Mutating a minibinder against the cell shape determination protein CcmA

Target, CcmA from Alphaproteobacteria (possibly a single domain): MEYKSNIQQKDKFKGNYFGTGEMILNGFFEGTIKIDKLYIRESANFIGHITAVEVFVHGNVKADIMTDKLHISSIGTVEGDIIYRSLKIDEGGFLKSSKVIKMSDKSILNNKVSKK

Starting binder: SDEKAAEIIEEMSDKMMIILERYEGQGEDAKELFLDLLRSIRKYLKEAREEGDEDLEEFILLMLKMNYKQMKSTFPLPEEDMKEIKEMVEEIEQ

Structure prediction before any mutation:
């Protein structure tokens, strides 16, 4: 089945999405997404703000991201400020950020000891 | 704490969603709603400092910067309103 996207007929999608579950994004999107898992496909361009439990980037992202897990594939690019717990960048992936904060349980984990 | 940070993210994200929805139809309300968001951030920052939670404090300050950047790029307001908002942001960051 062919893709149904056409550059000449394609309007920019501007909007906000707040939901649960998974979203797979293709094409151009500008705005805010809040969701559990976000997959940005290799053809996608995202501009704006992302809040998600997991973000997988195979396309182009210019956004601030708040996430537990950020995975940038070998062809993925991300530019923006990041709050994350776990970050994986495959060889060839690109991240340009002026401010990052890793959310960590290190101070909390020092006091969260399982029964020996 | 990471649990407190997650609660704050959800609250600020919900407030920002409301601001974005109202801006498209009522630009004047967006300023007041954003100032309300800033007041919540100021409260959480004060609480984090009182508890000595330096990690939460750093997180809240970055979230403040992210929310301010989102506001400027998404629903820019008249110059006088933007000046008032900028002054409050700078006050909170101290």

The site lay mainly on the target's strands. Binder helix 3 covered a hydrophobic patch (target M66, I83 and I101) bordered by acidic D64 and D81 and basic K99, while helix 1 reached target F18 and R85. All structures and binding outcomes here came from computed models of the interface, not from measurement. Each candidate was built on the best design so far, the incumbent, and compared with it.

1. The first mutation was E to K at position 21, a helix 1 residue with no steady target contact. Computed binding was essentially unchanged, and the starting design stayed. K21 lay against target F18, but neither this nor new contacts elsewhere on the helix brought a clear gain.

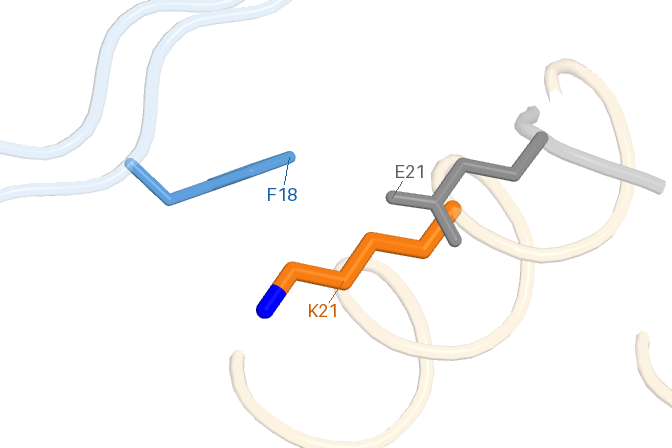
E to K at position 21 near target F18, with the old side chain gray, the new one orange and target residues blue. Throughout, dashed lines are the polar contacts of just the one model drawn; the discussion ignores those that don't recur across predictions.

2. This candidate combined A to I at position 6 (helix 1), I to T at 60 (helix 3) and M to R at 71 (a loop), none previously in steady contact. The set was predicted to improve binding and became the incumbent. I6 reached target K106 and I108, while T60 and R71 stayed clear. Binder E3 and E58 gained salt bridges to target K106 and K99. The larger side chain at 6 may have filled a gap, though its effect was not isolated.

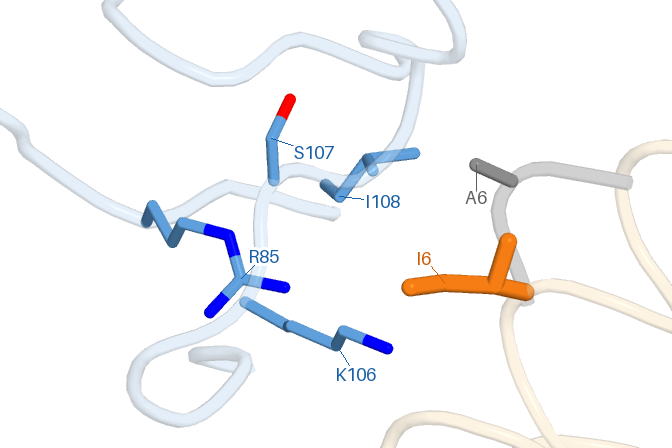
A to I at position 6, with target R85, K106, S107 and I108.

3. I to D at position 9 came with K to R at 69. I9 had rested on target M66 and I108, and K69, in helix 3, had formed salt bridges with target D64 and D81. Computed binding went down, and the pair was dropped. No reliable pose emerged. A short, charged side chain may have suited that hydrophobic surface poorly, but the two effects could not be separated.

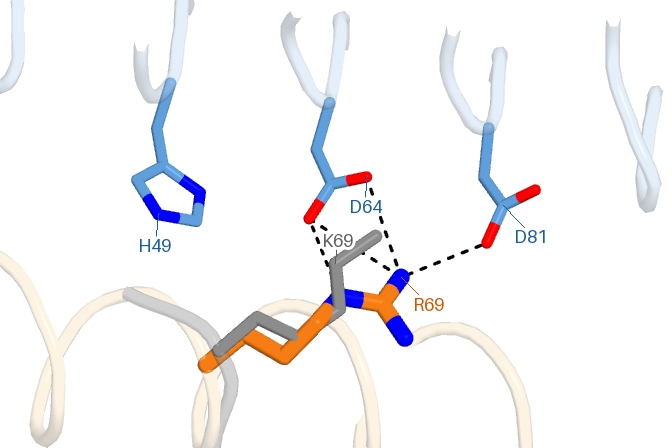
K to R at position 69, with target H49, D64 and D81.

4. D to S at position 2 replaced a residue that touched target M103 and hydrogen-bonded to S104 and the backbone of S104 through K106. Predicted binding fell sharply, so D2 stayed. The model could not place this binder with confidence. A carboxylate can accept several hydrogen bonds at once, and serine probably could not hold the target loop in the same way.

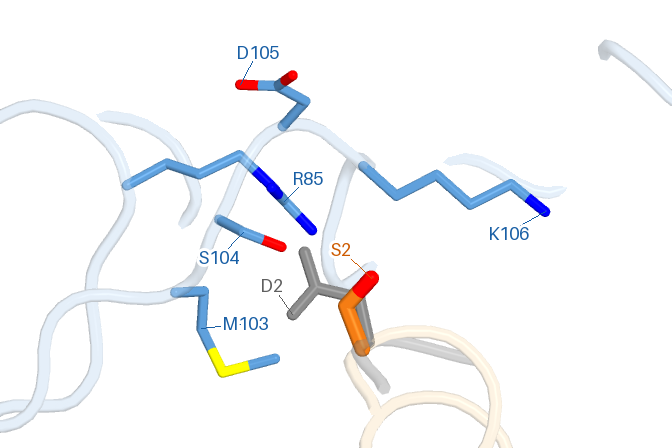
D to S at position 2, laid onto the earlier pose, with target R85 and M103 through K106.

5. E to D at position 24 shortened a helix 1 residue with no steady contact. Computed binding held level, leaving the incumbent in place. D24 also stayed off the target, which probably explained the indifference.

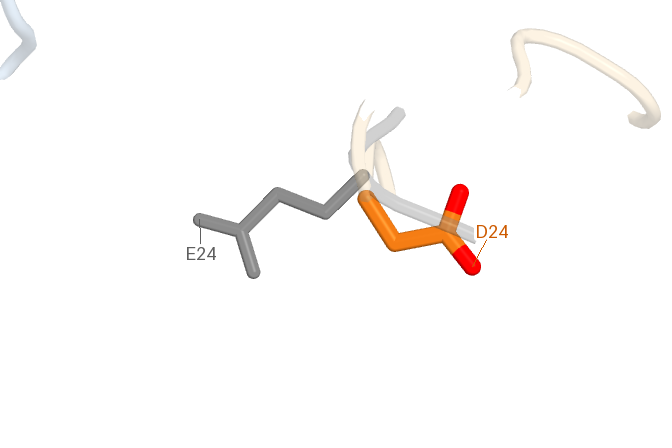
E to D at position 24, with no target residue close enough to draw.

6. Helix 1 received A to K at position 5, which touched target M103, and M to E at 17, which touched target F18. Computed binding went up, and both were carried forward. Each kept its contact, and E17 added a salt bridge to target K34. That bridge may have helped, although K5 could have contributed too.

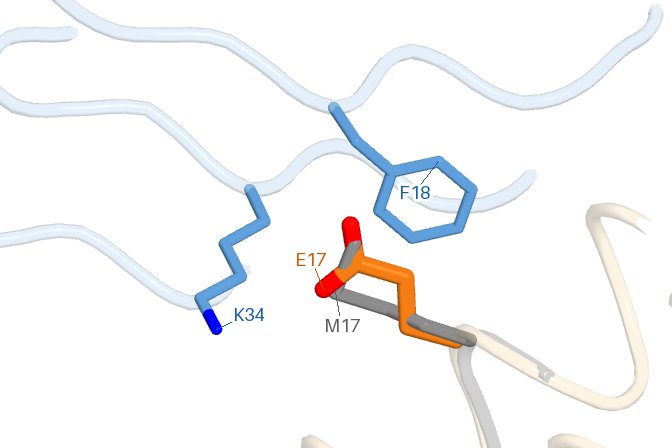
M to E at position 17, with target F18 and K34.

7. E to P at position 3, by then without steady contact, accompanied K to Q at 69, the partner of target D64 and D81. The pair was predicted to impair binding and was not kept. Q69 only grazed target H49 and D64, and binder M66 lost contact with target M66. Losing the salt bridges may have been costly in this pose, or proline may have disturbed the start of helix 1.

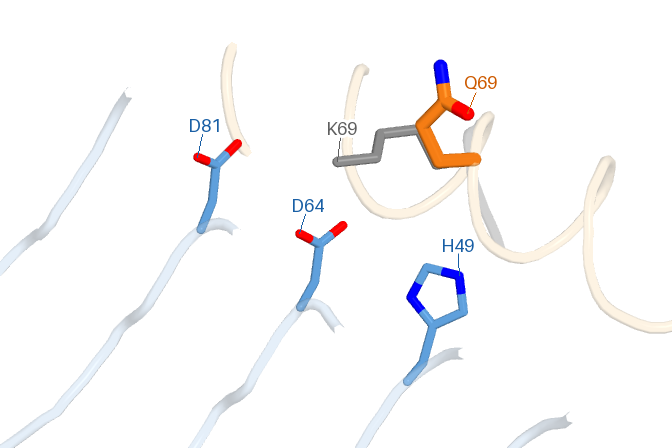
K to Q at position 69, with target H49, D64 and D81.

8. Next came D to T at position 2 and I to T at 9. D2 had hydrogen-bonded to the backbone of target S104, and I9 had lain on target M66 and I108. Computed binding dropped steeply, and the incumbent stood. The pose was uncertain. As with serine, a hydroxyl at 2 seemed a poor substitute for the carboxylate, though T9 may have added to the loss.

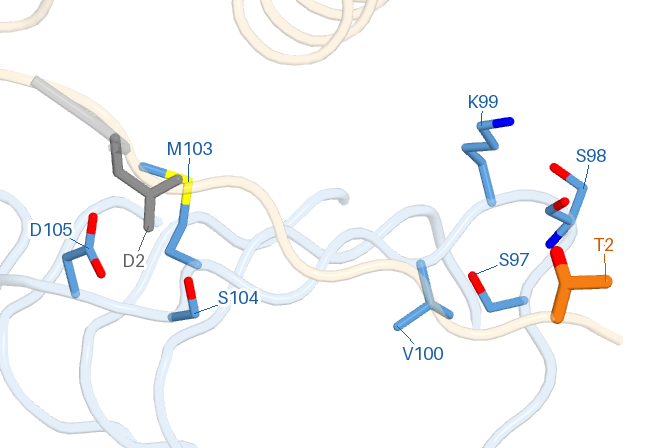
D to T at position 2, laid onto the earlier pose, with target residues including M103, S104 and D105.

9. E to F at position 7 put an aromatic ring at a helix 1 position with no steady contact. Predicted binding barely moved, and E7 was retained. The ring found no lasting partner on the target.

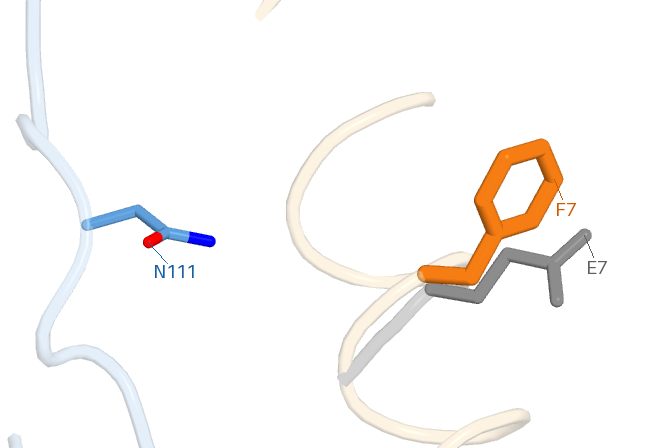
E to F at position 7, with target N111.

10. I to E at position 9, which touched target M66 and I108, was paired with K to R at 69, which bridged to target D64 and D81. Computed binding stayed about the same, so neither was adopted. R69 preserved both bridges, and E9 still touched target M66. This pointed toward D9 as the problem in candidate 3, perhaps because aspartate is shorter than glutamate and less suited to a helix, although the incumbent had since changed.

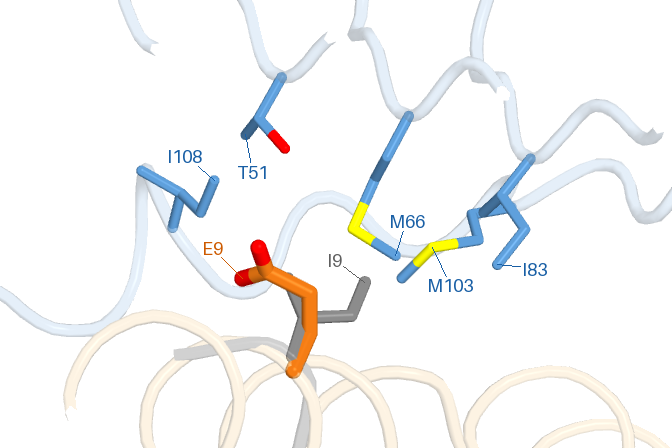
I to E at position 9, with target M66, I83, M103 and I108.

11. Two charges were reversed: E to R at position 3, which had no steady contact, and E to K at 58 in helix 3, which formed a salt bridge with target K99. The candidate was predicted to impair binding severely and was discarded. Neither new residue held a contact, and the two M66 residues again parted. Replacing an attraction to K99 with a like charge was a plausible cause.

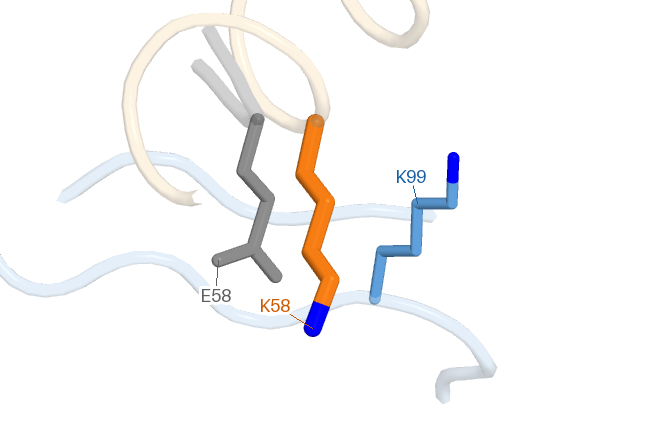
E to K at position 58, with target K99.

12. This candidate carried S to A at position 1, E to V at 10 and M to Q at 66. Only binder M66 had held the target, contacting D64, M66, D81, I82 and I83. Computed binding went far down, and all three were dropped. No dependable pose was found. A polar amide on the central hydrophobic patch was the likeliest, though unproven, cause.

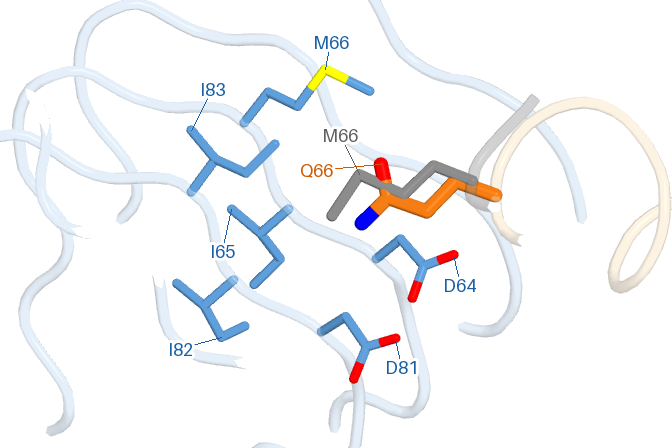
M to Q at position 66, with target D64 through M66 and D81 through I83.

13. F to L at position 59 shrank a helix 3 side chain lying on target I83 and I101. This was predicted to improve binding, giving a new incumbent. L59 kept only I101, which binder E58 now also touched. The smaller side chain may have let the helix settle more comfortably against the strands.

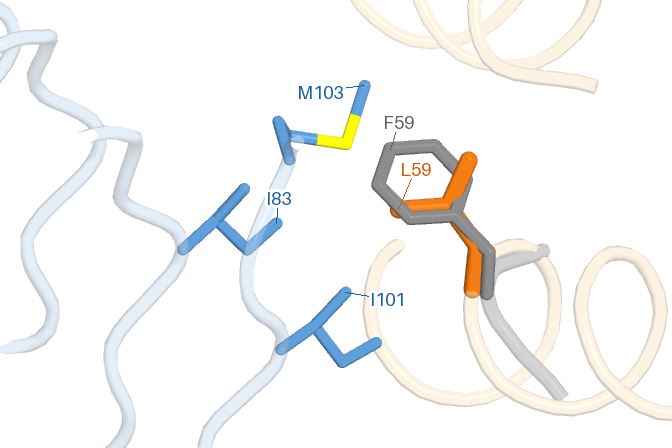
F to L at position 59, with target I83, I101 and M103.

14. I to L at position 6, then touching target M103 and I108, came with E to R at 17, which touched target F18 and bridged to K34. Computed binding showed no clear change, and the incumbent remained. L6 kept M103 and R17 kept F18, so the K34 bridge appeared dispensable.

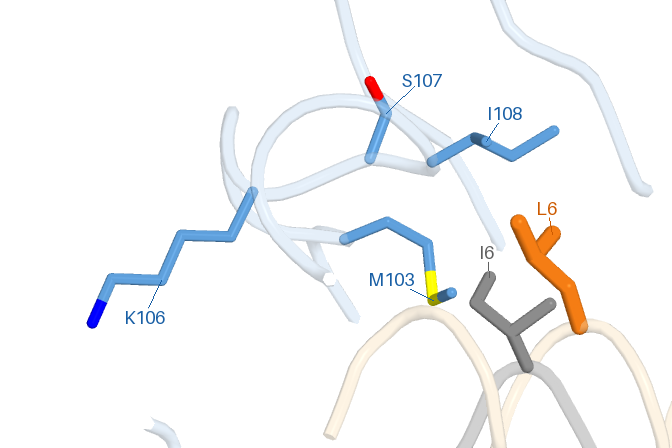
I to L at position 6, with target M103, K106, S107 and I108.

15. Helix 3 took E to Y at position 58 and K to Y at 65. E58 had touched target I101 and bridged to K99, while K65 had bridged to target D81. Predicted binding deteriorated greatly, and the pair was rejected. The binder could not be placed reliably, perhaps because bulky neutral rings had replaced complementary charges on both sides of the patch.

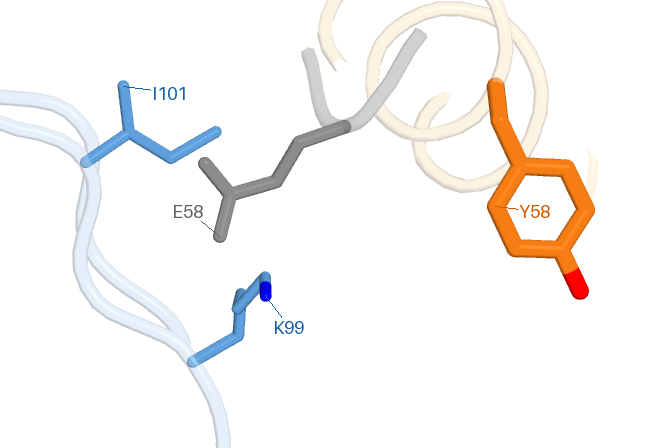
E to Y at position 58, laid onto the earlier pose, with target K99 and I101.

16. E to N at position 17 removed the partner of target F18 and K34, and Q to L at 70 replaced a helix 3 residue that hydrogen-bonded to target T32 and touched H49. Computed binding fell heavily, so neither was kept. The model gave no trustworthy pose. Leucine's side chain cannot hydrogen-bond, and asparagine may have been too short to cover F18; either could have mattered.

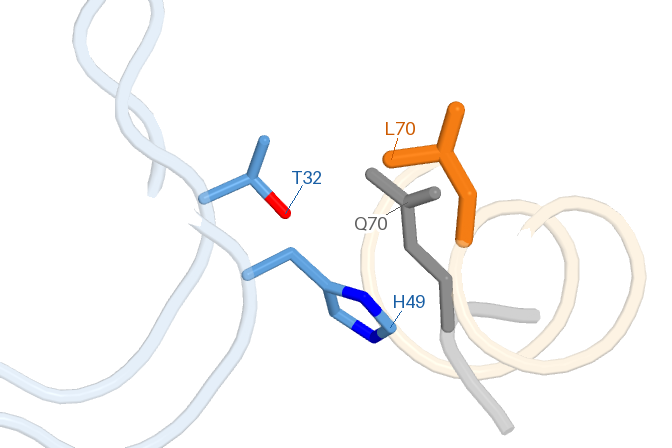
Q to L at position 70, with target T32 and H49.

17. R to Q at position 42, a helix 2 residue without steady contact, joined Q to N at 70, the partner of target T32 and H49. Computed binding rose, and both were adopted. Q42 stayed clear, while N70 hydrogen-bonded to target D64 and D81, whose bridges to binder K69 disappeared. Binder S13 gained a hydrogen bond to target K34, and D14 a salt bridge to target K112. The shorter amide may have favored a shifted pose, though it was not tested alone.

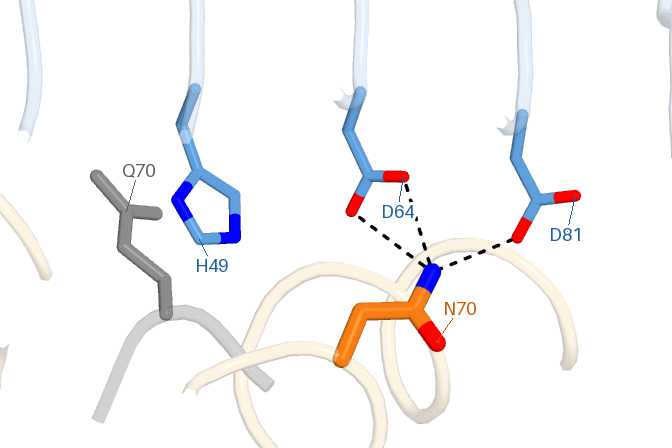
Q to N at position 70, the old binder laid onto the new pose, with target H49, D64 and D81.

Candidate 17 was the best overall, with a confidently modelled interface and far better predicted binding than the start. It carried K5, I6, E17, Q42, L59, T60, N70 and R71, the last now contacting target T32 and H49.

Final binder: SDEKKIEIIEEMSDKMEIILERYEGQGEDAKELFLDLLRSIQKYLKEAREEGDEDLEELTLLMLKMNYKNRKSTFPLPEEDMKEIKEMVEEIEQ

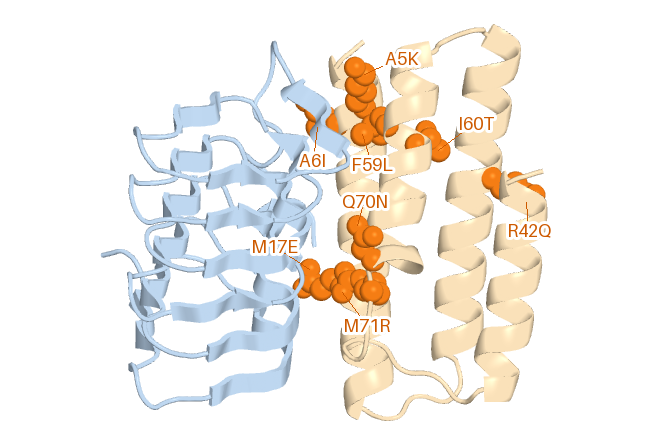
The final complex, with the target pale blue, the binder pale orange and side chains that differ from the start as orange spheres.

The predictions favored a hydrophobic center on helix 3, with binder L59, L62 and M66 covering target M66, I83 and I101, and leucine preferred to phenylalanine at 59. Around it they favored complementary polar groups: an acid at 58 for target K99, a base at 65 for target D81, and hydrogen bonding to target D64 and D81, supplied finally by N70. On helix 1 they favored aspartate at 2 against the target's S104 loop, an aliphatic residue at 6 by target M103, and a long side chain of either charge at 17 over target F18.

The clearest thing to avoid was trading D2 for a small hydroxyl residue. Designs with lysine or tyrosine at 58, tyrosine at 65, glutamine at 66 or leucine at 70 were also strongly disfavored, though each carried other mutations.